Researcher: The target is a parallel beta helix pectate lyase-like protein from Collimonas sp. PA-H2.

Target sequence: MTIHAGWRGVVMGGGGNVLRDSTIDVDGHTAVYMYGPGSIIENNTIIIHRNGDAKPFDAAIKLRDAHGAVVRNNRIIYKGGWLGKAPAAVNLLDSTDVLIEGNTVENFDKLVRINGDSKYAEKDNSLK

Starting nanobody, numbered sequentially along the chain: EVQLVESGGGLVQAGGSLRLSCVASGITSKIIVMAWYRQPPGNERDWVATIENKHAEYADSVKGRFTVSRDNAKNTLYLQMNSLEPEDTATYYCWDFIRNIWGQGTLVTVSS

Modeller: Every structure and binding outcome here is a computer prediction, not a measurement.

Researcher: The first round mutates the binder with I32->L in CDR1, E57->M in CDR2 and F97->W in CDR3. I32 has no stable contact, E57 pairs with the target's R113, and F97 sits among the target's W7, R8, T30, Y33 and F57. Is this bad news for binding?

Modeller: No, the prediction is good news, and this becomes the template. L32 reaches the target's Y35, while M57 trades the salt bridge for the target's P56 and F57. W97 adds hydrogen bonds to the target's W7, R8 and D58 and reaches K62. The larger ring may fill that site better, but the three mutations share the credit.

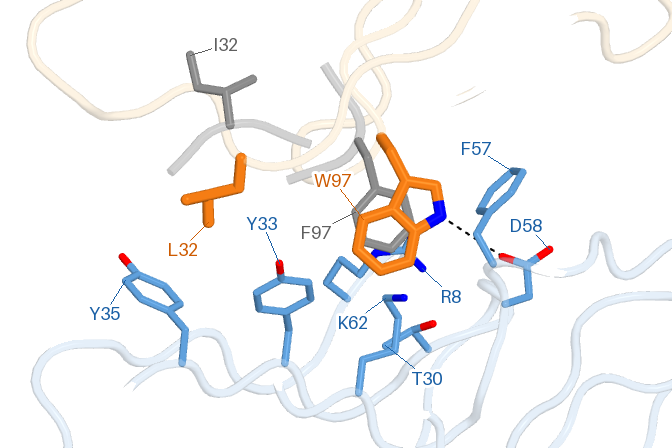
F97->W and I32->L, old side chains gray and new ones orange, with target residues including R8, Y35 and F57 in blue. Dashes in these pictures mark polar contacts in a single prediction; the discussion ignores those that don't recur across predictions.

Researcher: The binder's L32, H55 and N100 touch the target's Y35, L93 and N115, and W7, respectively. Will the target be bound less tightly after L32->A, H55->V and N100->S?

Modeller: Yes, less tightly in the model, so the template stays. A32 and S100 only graze the target, and V55 keeps the target's L93 but loses N115. The smaller side chains probably cover too little surface.

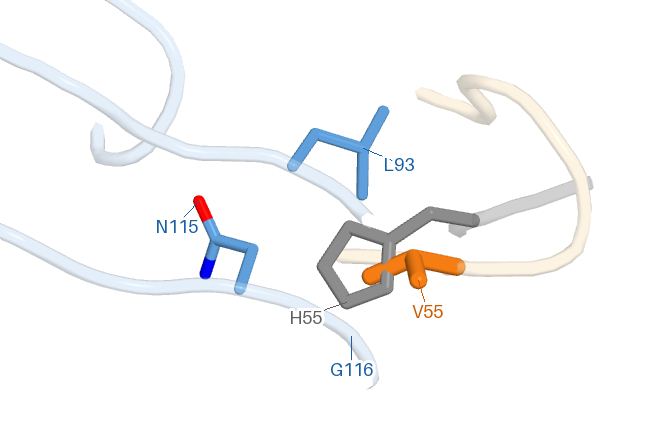
H55->V with the target's L93, N115 and G116.

Researcher: Do T50->S, W97->G and N100->Y weaken binding? T50, in CDR2, rests on the target's F57, W97 lies between the target's R8 and F57, and N100 touches the target's W7.

Modeller: Yes, predicted binding falls sharply. S50 keeps its contact and Y100 adds the target's R8, but G97 holds nothing steadily. Losing the large ring is a likely cause, though it isn't isolated.

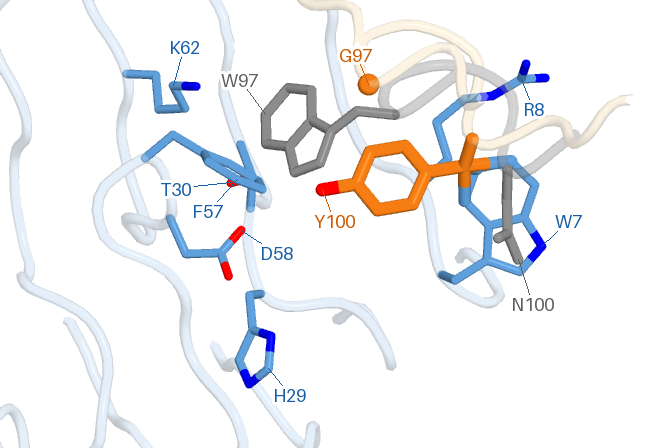
W97->G and N100->Y near the target's W7, R8 and F57.

Researcher: With T50->F alone, replacing that threonine against the target's F57, does the binder attach better than before?

Modeller: Yes, it is predicted to attach better, and F50 enters the template. The partner is unchanged, but a ring plausibly offers it more nonpolar surface. Elsewhere, the binder's I31 takes over from L32 at the target's Y35, and the binder's E52 gains the target's R64.

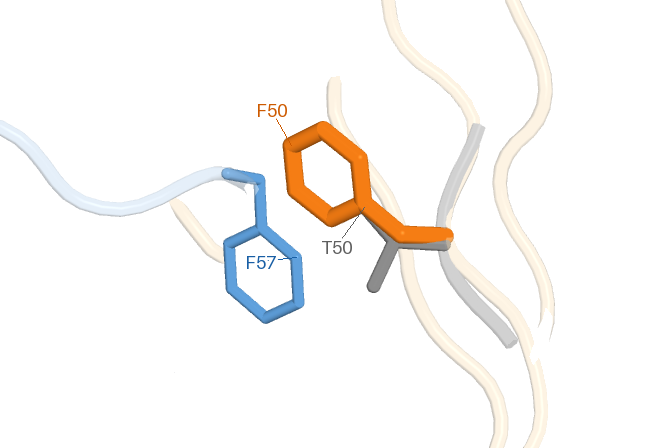
T50->F beside the target's F57.

Researcher: I31 now touches the target's Y35, I98 the target's Y33, and W97 still fills its site. Is I31->V with W97->G and I98->F an upgrade?

Modeller: No, a large predicted downgrade. V31 loses its contact, G97 just brushes the target's W7, and F98 turns to the target's V11. The binder's E52 also loses its salt bridge to the target's K62, so removing the tryptophan may unsettle its neighbours too.

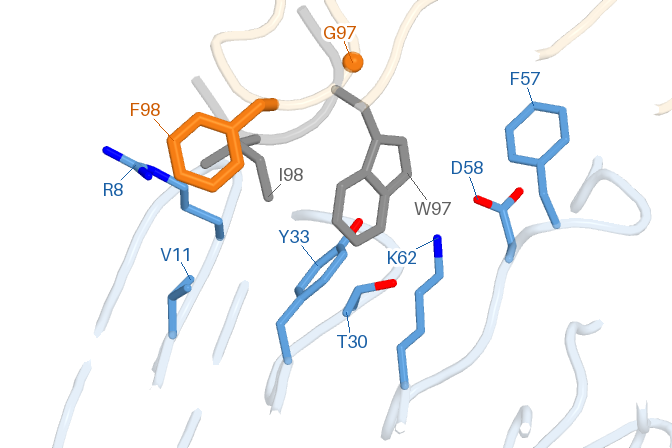
W97->G and I98->F with the target's R8, V11, Y33 and F57.

Researcher: If we swap in only I98->L, replacing the isoleucine against the target's Y33, does the binder hold on any differently?

Modeller: Not really; the prediction is much as before, and I98 stays. Leucine leans on the target's V11 instead, apparently an even exchange of hydrophobic contacts.

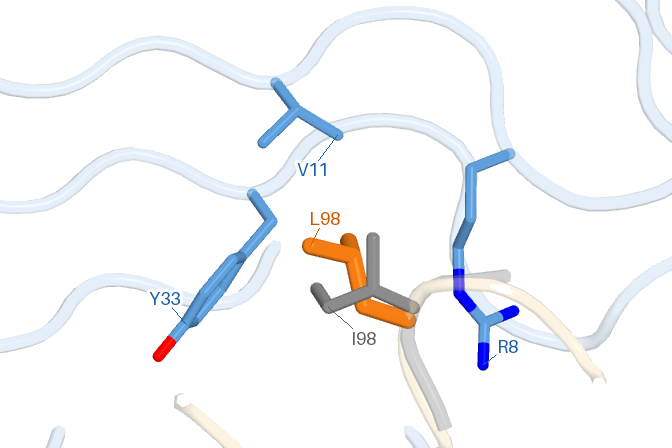
I98->L near the target's R8, V11 and Y33.

Researcher: Is F50->T with M57->E and I98->L bad news? The binder's F50 and M57 both touch the target's F57, M57 also meets P56, and I98 lies against the target's Y33.

Modeller: Yes, the model makes it bad news. E57 restores the salt bridge to the target's R113, and L98 meets the target's R8 and V11. T50 still touches the target's F57, but since threonine did less well there earlier, losing the ring is a plausible cost.

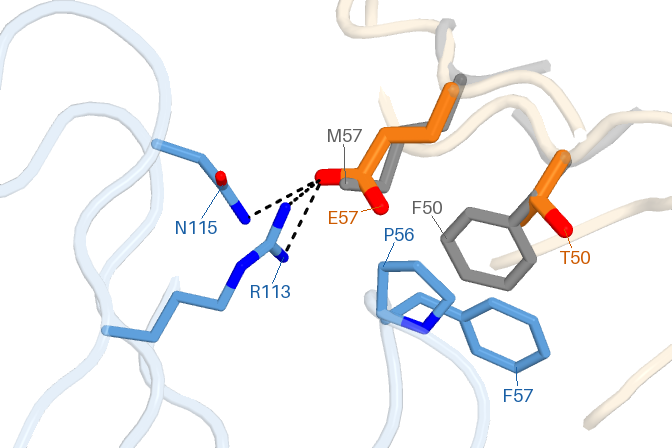
M57->E and F50->T with the target's P56, F57 and R113.

Researcher: Will the target be bound less tightly after V33->A, M57->F and I98->M? The binder's V33, in CDR1, and I98 flank the target's Y33, while M57 covers the target's P56 and F57.

Modeller: Yes, less tightly, as predicted. A33 loses contact, the binder's new F57 lies against the target's P56 and N115, and M98 meets the target's V11. The binder's K30 also approaches the target's R64, and those like charges may repel. No single mutation can be blamed.

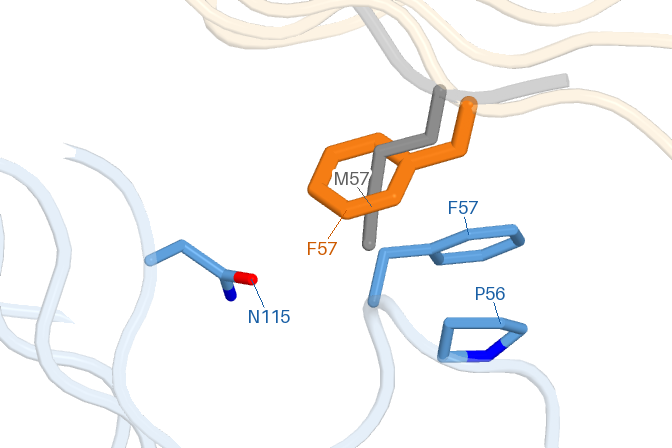
The binder's M57->F near the target's P56, F57 and N115.

Researcher: E52, in CDR2, hydrogen-bonds to the target's Y33 and pairs with its K62. W97 reaches both too, and N100 touches the target's W7. Do E52->Y, W97->D and N100->L weaken binding?

Modeller: Yes, computed binding is far weaker. Y52 lies along the target's R64, D65, L93 and D94, and L100 meets the target's W7 and R8. D97 forms salt bridges with the target's R8 and K62, yet these evidently don't make up for what the three mutations remove.

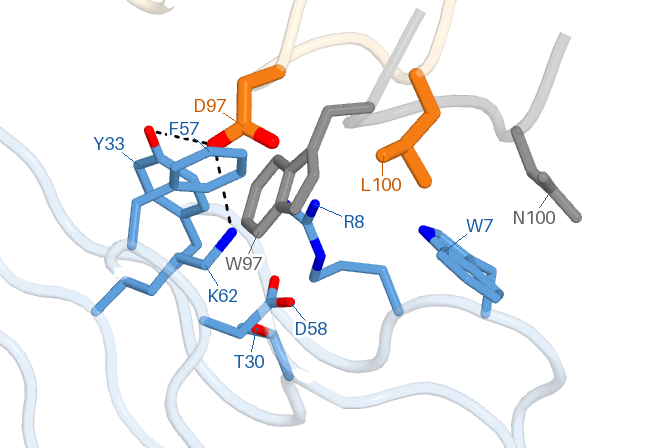
W97->D and N100->L with the target's W7, R8 and K62.

Researcher: Does the binder attach better after I31->L, F50->V and W97->L? I31 meets the target's Y35, and both rings meet the target's F57.

Modeller: No, it is expected to attach much less well. L31 loses its contact, and V50 still touches the target's F57. L97 keeps only that same partner and a backbone bond to the target's W7. Hydrophobicity alone seems a poor substitute for broad rings.

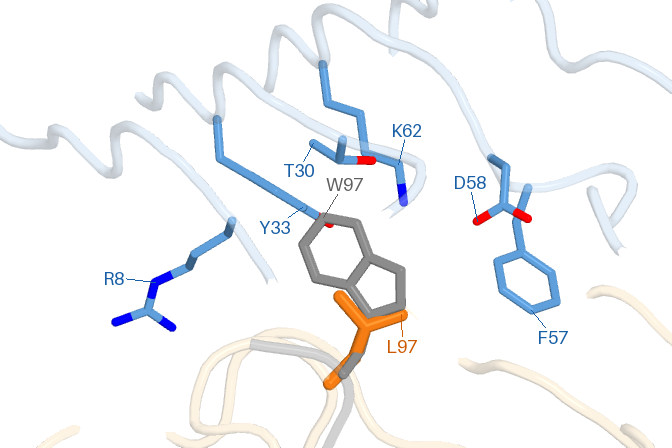
W97->L near the target's R8, Y33, F57 and K62.

Researcher: Is V33->A with E52->S and N53->A an upgrade? The binder's V33 touches the target's Y33, E52 bonds to the target's Y33 and K62, and N53 rests against the target's R64.

Modeller: No, a severe predicted downgrade. The model cannot place the binder reliably, so there are no new contacts to interpret. Serine lacks glutamate's charge and reach, which may contribute.

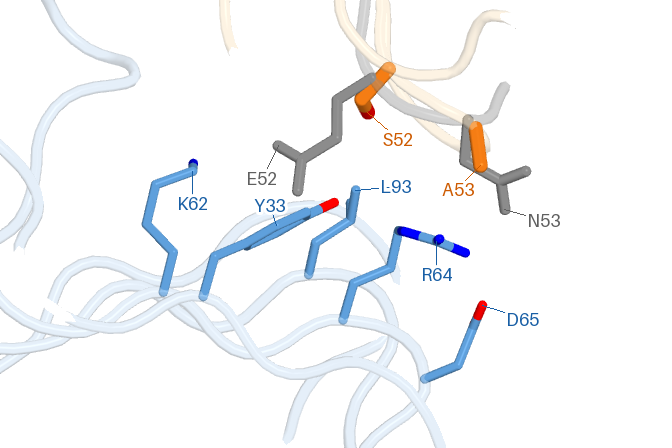
E52->S and N53->A laid onto the template's pose, with the target's Y33, K62 and R64.

Researcher: If we swap in just N100->M, where the CDR3 asparagine touches the target's W7, does the hold change?

Modeller: Yes, the binder loses much of its predicted hold. M100 keeps the target's W7 and adds R8, while the binder's E52, N53 and H55 give up packing against the target's Y33, R64 and N115, respectively. Asparagine may help set the loop's shape, but the contacts don't really explain so large a drop.

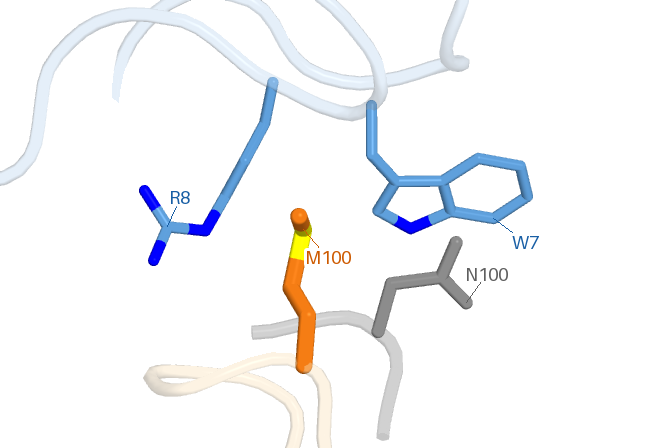
N100->M beside the target's W7 and R8.

Researcher: Is F50->L with E52->G and N53->Q bad news? These CDR2 residues currently engage the target's F57, its Y33 and K62, and its R64, in that order.

Modeller: Yes, very bad news in the prediction, with no dependable binding arrangement. The last variant left so unsettled also changed both E52 and N53, which suggests that this stretch helps position the binder.

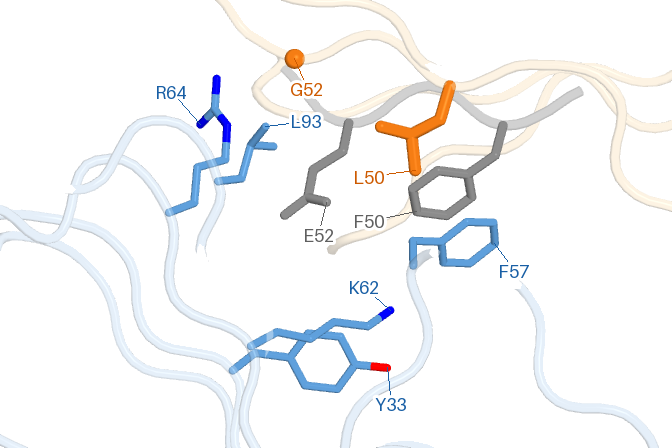
E52->G and F50->L laid onto the template's pose, near the target's Y33, F57 and K62.

Researcher: R99, in CDR3, only grazes the target's W7. Will the target be bound less tightly after R99->Q?

Modeller: No, about equally tightly in the model, and R99 stays. Glutamine is just as peripheral, so the charge here seems to matter little.

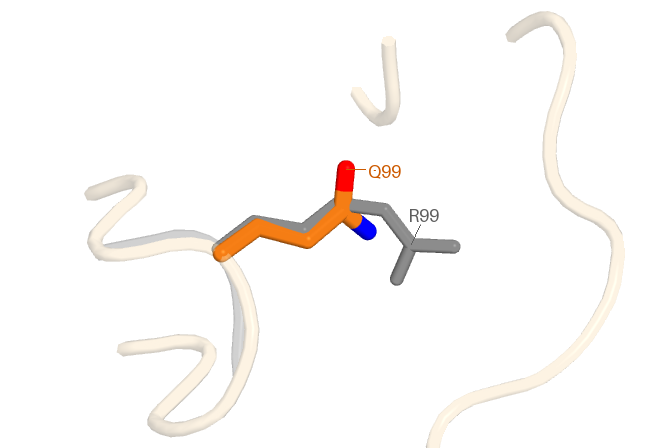
R99->Q, with no target residue close enough to draw.

Researcher: Do V33->I, F50->T and H55->F weaken binding? V33 meets the target's Y33, F50 the target's F57, and H55 the target's L93 and N115.

Modeller: No, predicted binding looks unaffected, and the template stands. I33 brushes the target's K62, T50 keeps its partner, and F55 extends to the target's G116. That broader coverage might offset the lost ring at 50, though the effects can't be separated.

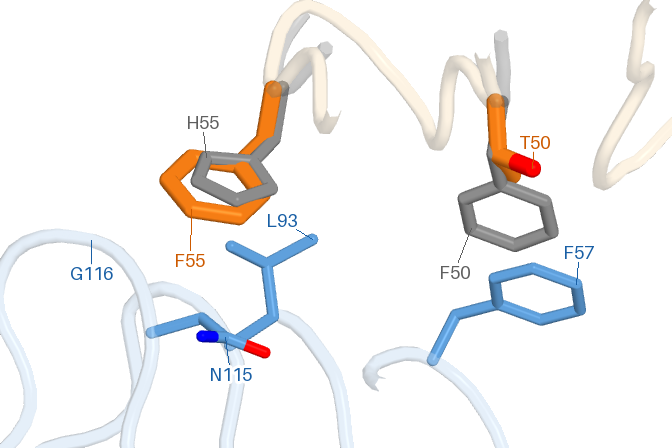
H55->F and F50->T with the target's F57, L93, N115 and G116.

Researcher: Does the binder attach better with F50->I, H55->Q and W95->M? F50 touches the target's F57, H55 the target's L93 and N115, and W95, in CDR3, the target's W7 and F57.

Modeller: No, it is modelled as attaching less well. I50 keeps its partner, Q55 exchanges the target's N115 for G116, and M95 retains only the target's W7. Replacing three rings probably loosens the packing.

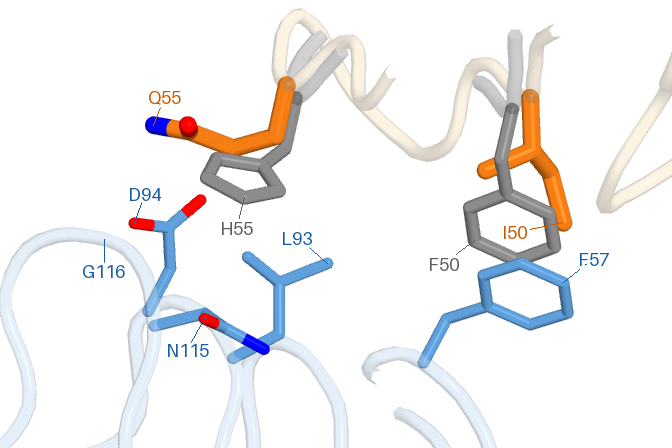
H55->Q and F50->I near the target's F57, L93 and N115.

Researcher: Is E52->D alone an upgrade? The glutamate bonds to the target's Y33 and K62 and lies against its R64 and L93.

Modeller: No, a predicted downgrade. The binder shifts, D52 hydrogen-bonds to the target's N115 instead, and framework residue W47 loses the target's P56. Aspartate has the same charge but is one carbon shorter, so reach seems to matter.

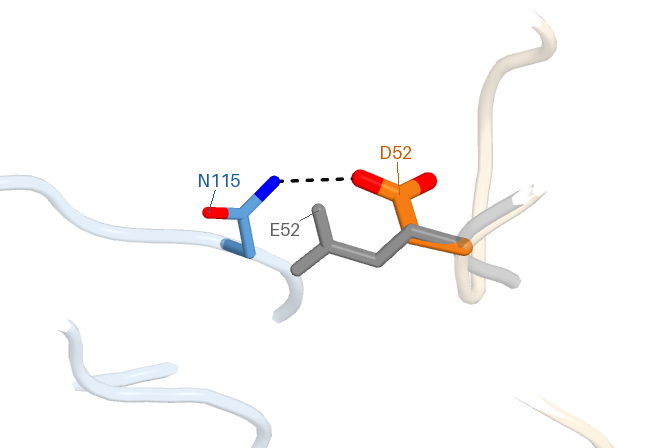
E52->D with the target's N115, the old binder laid onto the new pose.

Researcher: If we swap in I31->L, F50->G and W95->L, does the binder hold on differently? I31 touches the target's Y35, F50 the target's F57, and W95 the target's W7 and F57.

Modeller: Yes, its computed hold is far weaker. L31 and L95 make no lasting contact, and G50 hardly reaches the target's F57. Stripping two rings from around that residue is the likeliest cause.

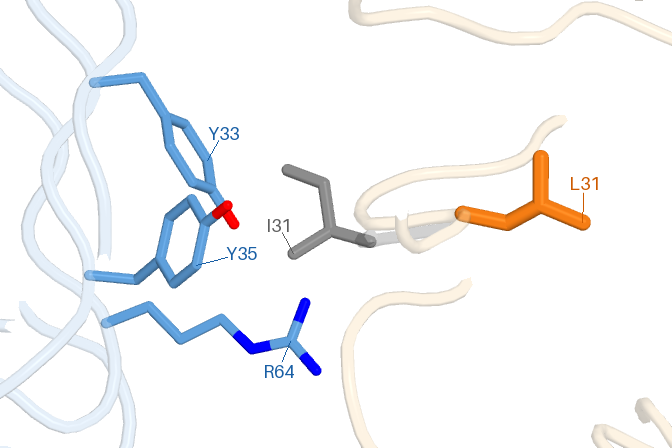
I31->L near the target's Y33, Y35 and R64.

Researcher: Is V33->A with M57->E and I98->L bad news? The binder's V33 and I98 touch the target's Y33, and M57 touches the target's P56 and F57.

Modeller: No, it is predicted to be good news, and all three enter the template. A33 makes no stable contact, but the binder's L32 settles against the target's Y33 and Y35. E57 pairs with the target's R113, and L98 meets the target's R8 and makes a backbone hydrogen bond to W7. The same E57 and L98 fared worse alongside T50 and V33, so their value appears to depend on context.

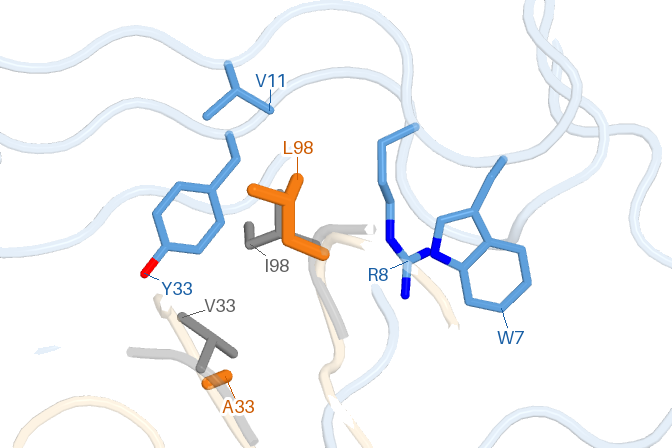
I98->L and V33->A with the target's W7, R8, V11 and Y33.

Researcher: Which design is best overall?

Modeller: That one, with a confident modelled interface and far better predicted binding than the start. It carries I32->L, V33->A, T50->F, F97->W and I98->L, with position 57 back at glutamate.

Final sequence: EVQLVESGGGLVQAGGSLRLSCVASGITSKILAMAWYRQPPGNERDWVAFIENKHAEYADSVKGRFTVSRDNAKNTLYLQMNSLEPEDTATYYCWDWLRNIWGQGTLVTVSS

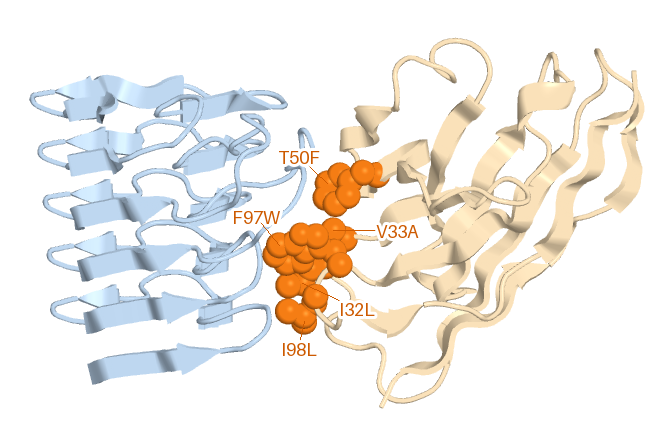
The final complex, target pale blue and binder pale orange, with side chains that differ from the start as orange spheres.

Researcher: What does this target want from a binder?

Modeller: The predictions favor aromatic rings around the target's F57, supplied by the binder's W47, F50, W95 and W97. F50 is supported by a single mutation. W97 also spans the target's R8, Y33 and K62, and every variant lacking it after its introduction falls sharply, though always with other changes.

They also favor glutamate at binder position 52, long enough to reach the target's Y33 and K62, and asparagine at 100 beside the target's W7. In the best combination, L32 covers the target's Y33 and Y35, a ring at 55 covers L93 and N115, and E57 pairs with R113. Position 98 accepts isoleucine or leucine, and 99 tolerates glutamine.

The predictions argue against shrinking the aromatic cluster, shortening E52 or replacing N100. An added contact or salt bridge is not enough when the surrounding fit suffers.